# Nanobody variants against a Pseudomonas antitoxin VbhA domain-containing protein

Target sequence: MECKKDTAAMLEWRSRYLAEGILHEEDYDQALRSAEALEHSGVISASEWIEMVRLANTALLKLR

Starting nanobody (VHH) sequence: QVQLVESGGGLVQPGGSLRLSCAASGFTFSFRTMNWVRQPPGKGLEWVSGINHNGSIKTYADSVEGRFTIIRDNDKKMVYLQMTSLKTEDTAVYYCAREYVLFSPPGLEGLDVEGQGTQVTVSS

Predicted structure:
């Protein structure tokens, strides 16, 4: 099995915001702010940021 | 609590102009694509225009392109719709809508329509 390309920062972010597989709207904005800060500082790539937003979308939309 | 408050509607003659305003609160405004949708009398919602998070991309329905301009002010959390060359067919209740999640497809799908709207009536 090919090794995943996730960074430690992406995995920590997923654990912090997506551990339950759902995301309430107030936490969605916080998760996005956190991901944007990581990308802005260069800790994650633009493609990782896009993936993180899509994961947050999936978790938020489960409540709808 | 997410709120979108539309204003600026009114009665205007064909060929006239109006500027609609939308005041937003309760969410991170600068992350979201914002849109105008309208509901003509006795009809369903129709997408009118969208503007991405920083205003670099503006989109319009074919029926309004060249006549309407969408504008946003992230500091004031405002969206505007500058309408010119108004036609009787533009008569509708106009709603401001946010995309519910980032990267939503264009159009009505994925929009969160919350407000009471503002009535625009174009009549001679």
């Amino acid at each position: 099995m090919e090794c995943k390309k996730d960074t430690a920062a992406m995995l920590e972010w997923r654990s912090r915001y997506l551990a339950e597989g759902i995301l309430h709207e107030e936490d969605y904005d916080q998760a996005l702010r956190s991901a944007e800060a990581l990308e802005h500082s260069g800790v994650i790539s633009a493609s990782e940021w896009i993936e993180m937003v899509r994961l947050a979308n999936t978790a938020l939309l489960k409540l709808r | 609590q997410v709120q979108l408050v539309e204003s600026g509607g009114g009665l205007v003659q064909p060929g006239g102009s109006l500027r609609l305003s939308c005041a937003a609160s309760g969410f991170t405004f600068s992350f979201r694509t914002m849109n105008w949708v309208r509901q003509p009398p006795g009809k369903g919602l129709e997408w009118v225009s969208g503007i991405n998070h920083n205003g670099s991309i503006k989109t319009y329905a074919d029926s309004v392109e060249g006549r309407f301009t969408i504008i946003r002010d992230n500091d004031k959390k405002m969206v505007y719709l500058q309408m010119t060359s108004l036609k009787t067919e533009d008569t509708a209740v106009y709603y401001c809508a946010r995309e519910y999640v980032l990267f939503s497809p264009p159009g009505l799908e994925g929009l969160d329509v919350e407000g009471q709207g503002t009535q625009v009536t174009v009549s001679s």

The site is a largely helical surface of the target, with a hydrophobic stretch (Y28, L32, W49, I50, V53, L60, L61), the polar N57, and the charged E25, D29, R33, E36 and R64. The binder meets it through T28, F31 and R32 in CDR1, and R98, Y100 to F103, and D112 in CDR3. Numbering is sequential along each chain and follows no antibody scheme. All structures and binding changes here are computed predictions, not observations.

Each trial edits the reference, meaning the best design so far, and is compared with it. The starting nanobody is the first reference.

1. L111S changes a binder leucine in CDR3 that has no stable contact with the target. The variant ranks worse, and its position on the target is uncertain. Contacts do not explain the loss, though the leucine may support the loop in a way that a small, polar serine cannot.

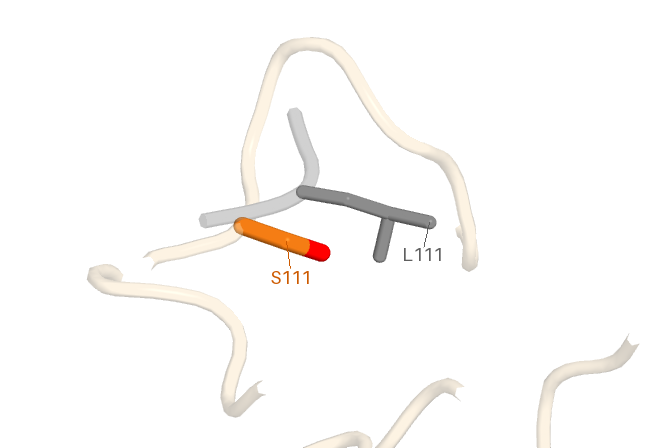
L111S, with the old side chain in gray and the new one in orange; target residues, blue elsewhere, are too distant to be drawn. These views use one predicted model apiece and draw its polar contacts as dashes; a bond that most other predictions lack is treated as absent in the text.

2. V101G removes a binder side chain that rests against the target's Y28, N57 and L61. Computed binding goes down. No reliable bound structure emerges, but glycine probably gives up packing while making the loop more flexible.

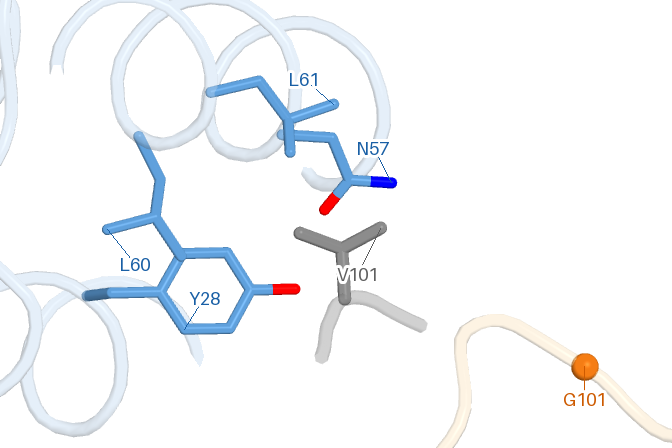
V101G overlaid on the reference pose, with target residues Y28, N57, L60 and L61.

3. F31D puts an aspartate in place of the binder ring that lies against the target's L32, R33 and E36. It comes out behind in the prediction. Its contacts cannot be assigned with confidence, although a short, acidic side chain would be expected to cover L32 poorly and might repel E36.

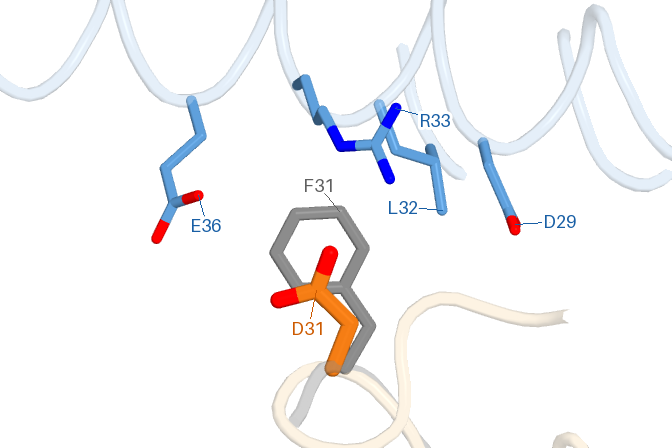
F31D overlaid on the reference pose, with target residues D29, L32, R33 and E36.

4. Y100P replaces a binder tyrosine that touches the target's L60, L61 and R64. The edit is predicted to be beneficial, and the variant becomes the reference. Proline keeps only the R64 contact, but binder V101 now reaches target L60, and binder R32 gains a salt bridge to target E25. Less favorably, binder R98 sits near the target's R64, which shares its positive charge. Proline restricts the backbone, so the gain may come from a loop shape that seats neighboring residues better.

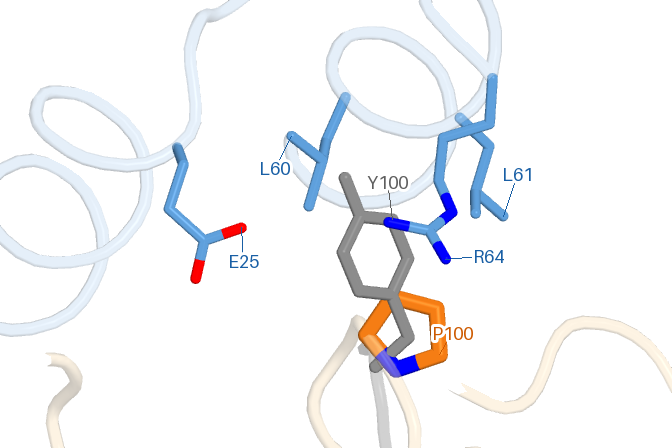
Y100P with target residues E25, L60, L61 and R64.

5. V101M lengthens the binder side chain that now meets the target's Y28, N57, L60 and L61. This variant ranks worse. Methionine touches the same residues, and binder F31 picks up a contact with target E36, so the contacts offer no clear cause. A long, flexible chain may cost more to hold in place than a compact valine.

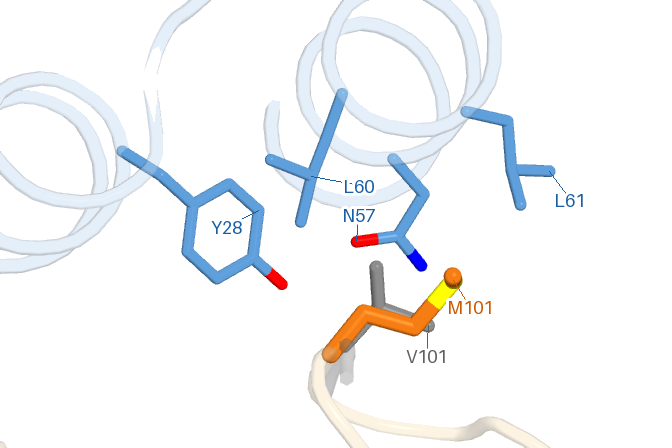
V101M with target residues Y28, N57, L60 and L61.

6. F103V shrinks a binder residue that lies against target V53 in the reference. Computed binding falls sharply, and the model cannot settle on a bound arrangement. Valine is also hydrophobic, so the likely loss is the reach and broad surface of the ring.

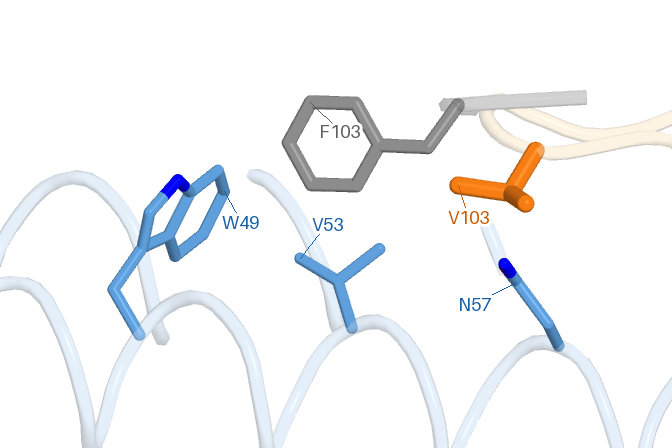
F103V overlaid on the reference pose, with target residues W49, V53 and N57.

7. F27E, V101Y and L102W are made together. Binder F27 only grazes the target's E25 and D29, while binder V101 contacts its Y28, N57, L60 and L61. Binder L102 sits against target L32, W49 and V53, with backbone hydrogen bonds to target Y28 and N57. The combination comes out far behind in the prediction, without a dependable pose. Adjacent large aromatics may crowd the site, and the glutamate adds negative charge near acidic target residues, but no edit can be blamed individually.

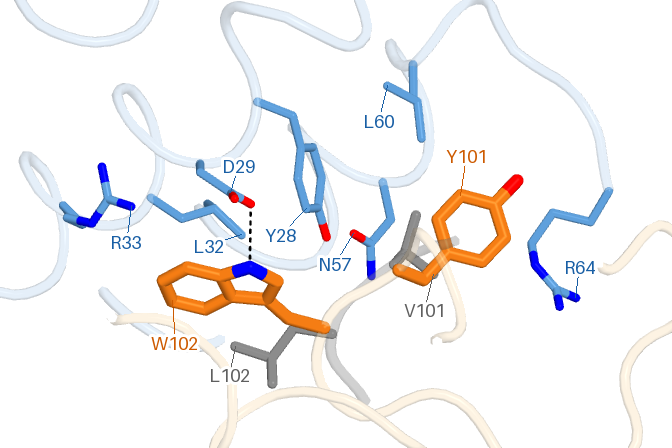
L102W and V101Y with target residues Y28, D29, L32, R33, N57, L60 and R64.

8. L102T places a threonine where the binder's leucine meets the target's L32, W49 and V53. It ranks far worse. The new contacts are uncertain, but a shorter side chain bearing a hydroxyl is probably a poor match for this hydrophobic patch.

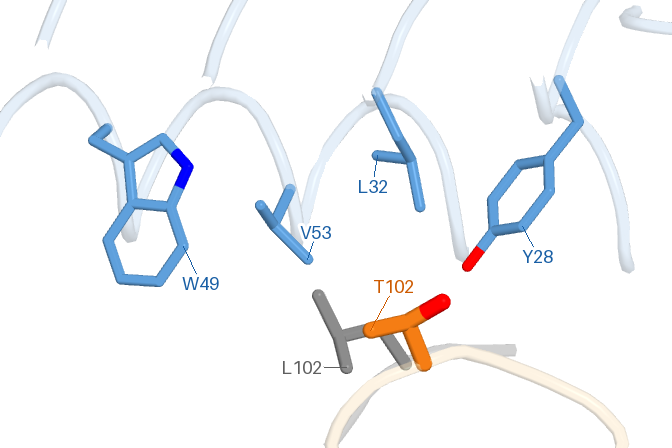
L102T with target residues Y28, L32, W49 and V53.

9. F31L exchanges the binder's ring, which touches target L32 and R33 in this reference, for an aliphatic side chain. The edit is predicted to be deleterious, and the variant cannot be placed reliably. Hydrophobicity alone seems insufficient here. A flat ring may lie better along the target's leucine and arginine.

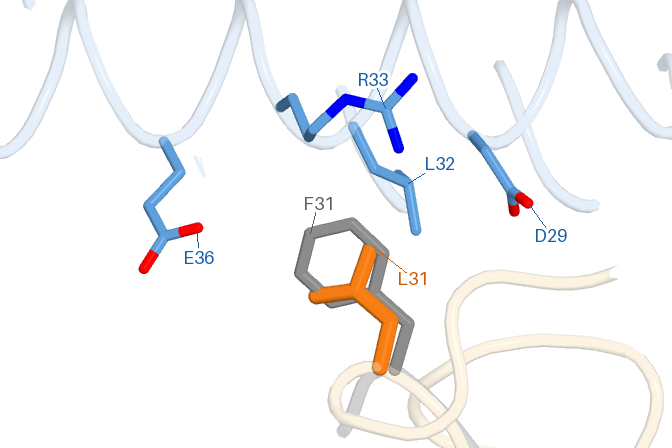
F31L with target residues D29, L32, R33 and E36.

10. F31G removes the same binder side chain from its place against target L32 and R33. Computed binding goes down steeply. There is no trustworthy structure to inspect, but losing all side-chain packing and loosening CDR1 could both contribute.

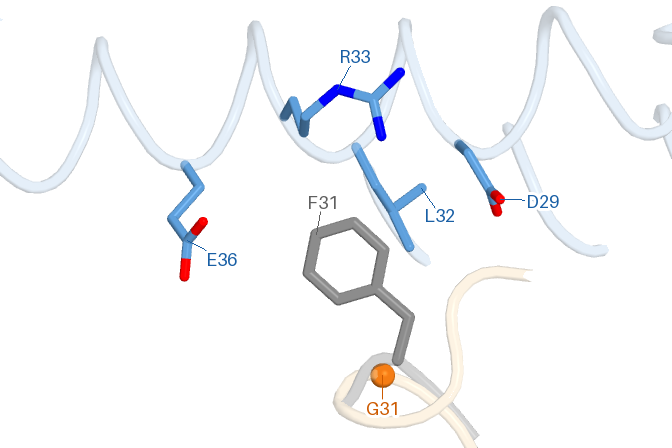
F31G overlaid on the reference pose, with target residues D29, L32, R33 and E36.

11. V101A trims the binder valine that contacts the target's Y28, N57, L60 and L61. The edit is predicted to be neutral, and the reference keeps valine. Alanine touches only N57, while binder P100 gains a contact with target L61 that may partly compensate. Taken with the glycine and methionine results, this suggests that a compact side chain matters more here than extensive contact.

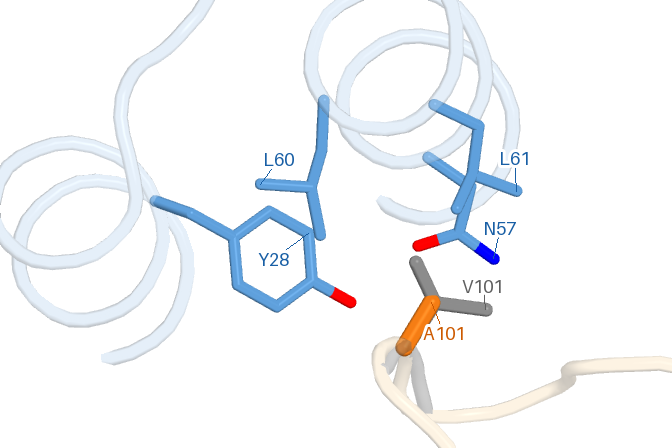
V101A with target residues Y28, N57, L60 and L61.

12. F29L alters a binder residue in CDR1 that makes no persistent contact with the target. The variant comes out ahead in the prediction and becomes the reference, now carrying Y100P and F29L. Leucine also stays off the target, but binder F31 gains a contact with target E36. The effect is probably indirect, perhaps through packing beneath CDR1 that adjusts how the loop is presented.

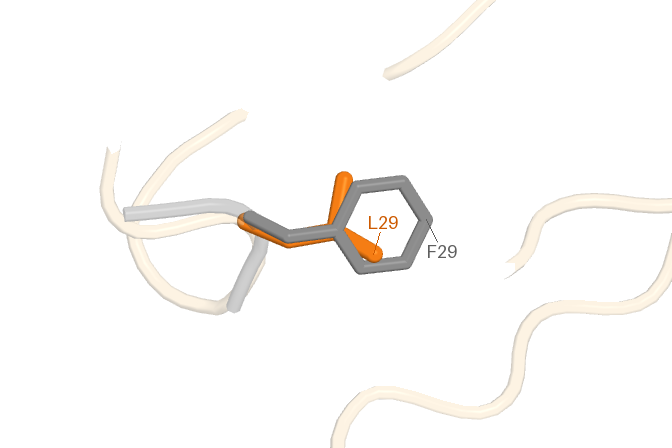
F29L, with no target residue near enough to be drawn.

13. L102V shortens the binder side chain that rests on the target's L32, W49 and V53. It ranks far worse, leaving the binding geometry unresolved. Valine resembles threonine in shape but has no hydroxyl, so polarity alone is unlikely to explain trial 8. Both residues branch next to the backbone and may be too short to fill the patch.

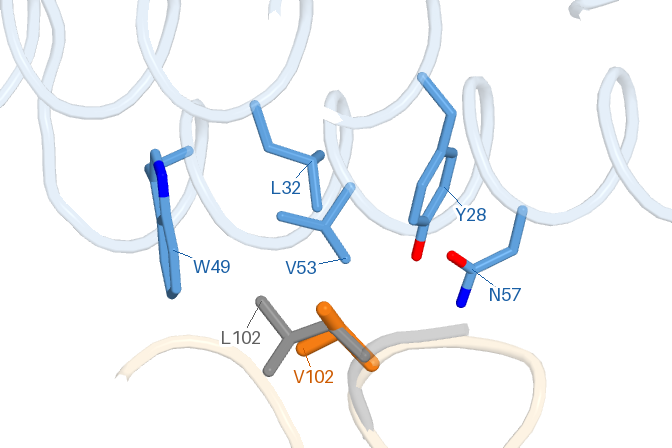
L102V with target residues Y28, L32, W49, V53 and N57.

14. R98K swaps a binder arginine that forms a salt bridge with target E25 and lies near the like-charged target R64. Computed binding is about unchanged, so arginine stays. Lysine makes no lasting target contact, and binder R32 also loses its bridge to E25. Either these bridges contribute little, or relief from repulsion by R64 offsets their loss.

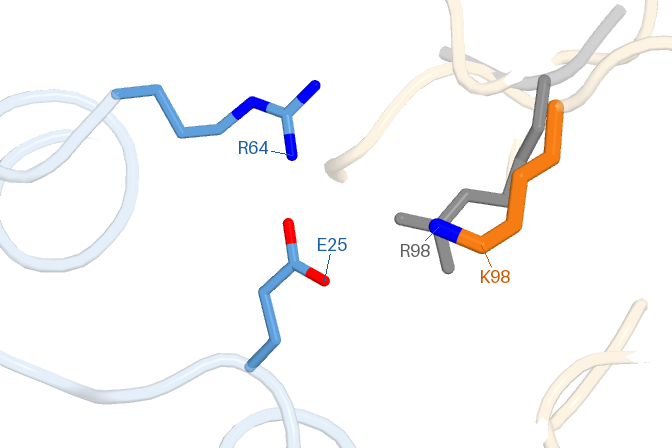
R98K with target residues E25 and R64.

15. F31M substitutes a flexible chain for the binder ring, which now touches the target's D29, L32, R33 and E36. The edit is predicted to be strongly deleterious. Methionine retains L32 and R33 but loses D29 and E36. Since aspartate, leucine and glycine also rank worse, the breadth and rigidity of phenylalanine appear to be what suits this surface.

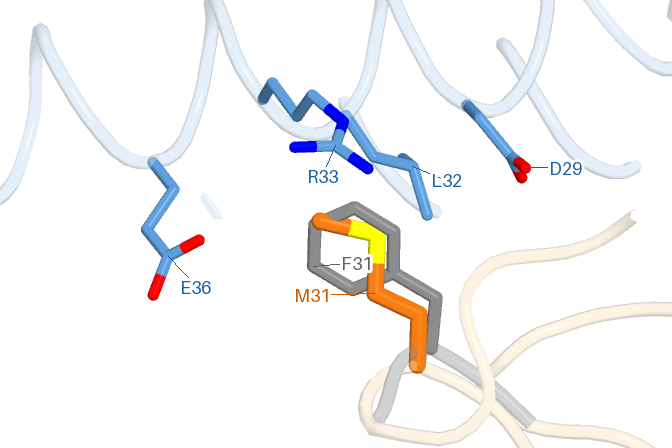
F31M with target residues D29, L32, R33 and E36.

16. P100W puts a large aromatic where the binder's proline touches target R64. The variant comes out behind in the prediction. Tryptophan also contacts R64, but the salt bridge from binder D112 to that arginine disappears. Proline now outranks both tyrosine and tryptophan, which suggests that loop shape counts for more than bulk at this position.

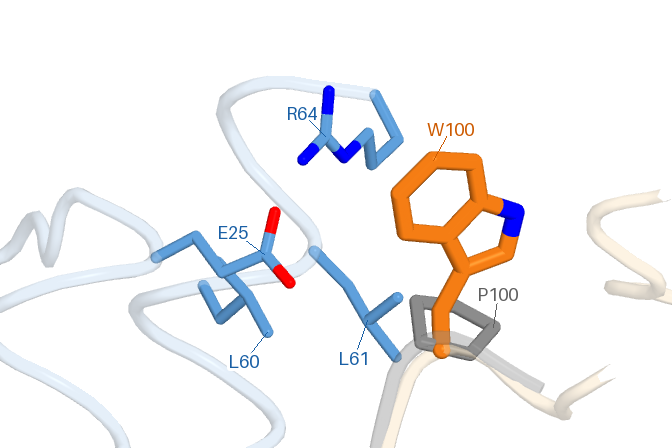
P100W with target residues E25, L60, L61 and R64.

17. S30R, L102M and L111I are made together. Binder S30 and L111 have no stable target contacts, while binder L102 lies against target L32, W49 and V53 and has backbone hydrogen bonds to target Y28 and N57. Computed binding goes up, and all three edits enter the reference. Binder R30 forms a salt bridge with target E36. Binder M102 keeps the hydrophobic contacts and the bond to Y28 but loses the bond to N57. Binder I111 stays off the target, and binder R98 is no longer close to target R64. The new salt bridge is a plausible source of the gain, and methionine seems long enough to serve in place of leucine, but the trial does not separate the edits.

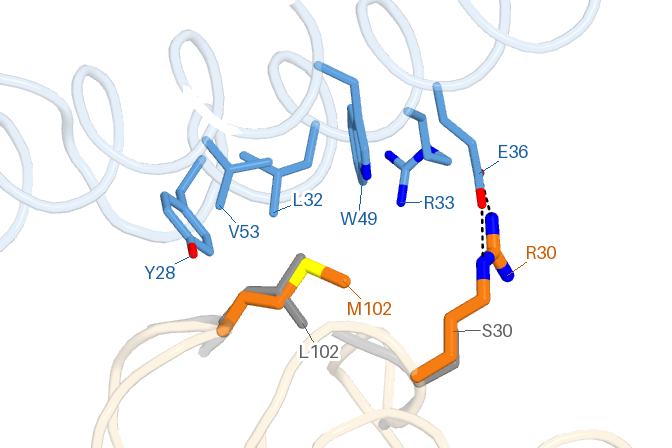
L102M and S30R with target residues Y28, L32, R33, E36, W49 and V53.

The best design overall is that of trial 17, carrying F29L, S30R, Y100P, L102M and L111I. It ranks far better than the starting nanobody, and its interface is predicted with moderate confidence.

Final sequence: QVQLVESGGGLVQPGGSLRLSCAASGFTLRFRTMNWVRQPPGKGLEWVSGINHNGSIKTYADSVEGRFTIIRDNDKKMVYLQMTSLKTEDTAVYYCAREPVMFSPPGLEGIDVEGQGTQVTVSS

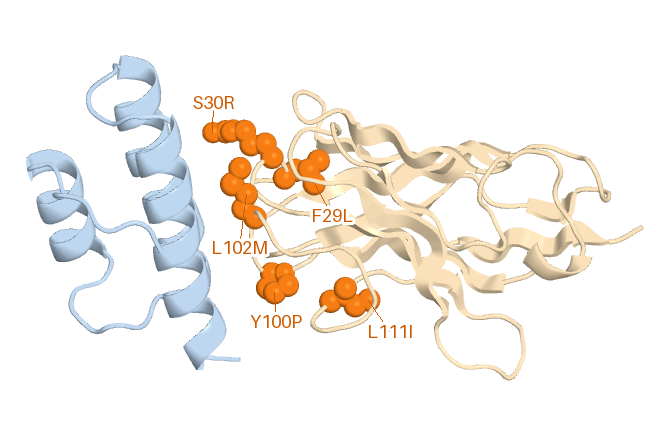
The final complex, with the target in pale blue, the binder in pale orange, and side chains that differ from the start as orange spheres.

Against this target, the predictions favor a hydrophobic interface carried by binder positions 31, 102 and 103. Phenylalanine is preferred at 31, against target L32, R33 and E36, and it far outranks valine at 103, against target I50 and V53. Binder position 102 calls for a hydrophobic chain that reaches target L32, W49 and V53: leucine, or methionine, which is tested only alongside other edits. In support, the binder does best with proline at 100, valine or alanine at 101, and leucine at 29. Its position 111 appears to prefer a hydrophobic residue despite lying off the target.

Around that core, the favored design pairs opposite charges: binder R30 with target E36, binder R32 with target E25 and D29, and binder D112 with target R64. Binder T28 adds hydrogen bonds to target D29 and R33. The individual worth of these polar contacts is untested, and binder position 98 accepts lysine even though the bridges to target E25 are lost. The predictions argue against replacing the binder's rings at 31 or 103, and against short, branched residues at 102, glycine or methionine at 101, large aromatics at 100, and serine at 111. They also disfavor combining glutamate at 27 with bulky aromatics at 101 and 102.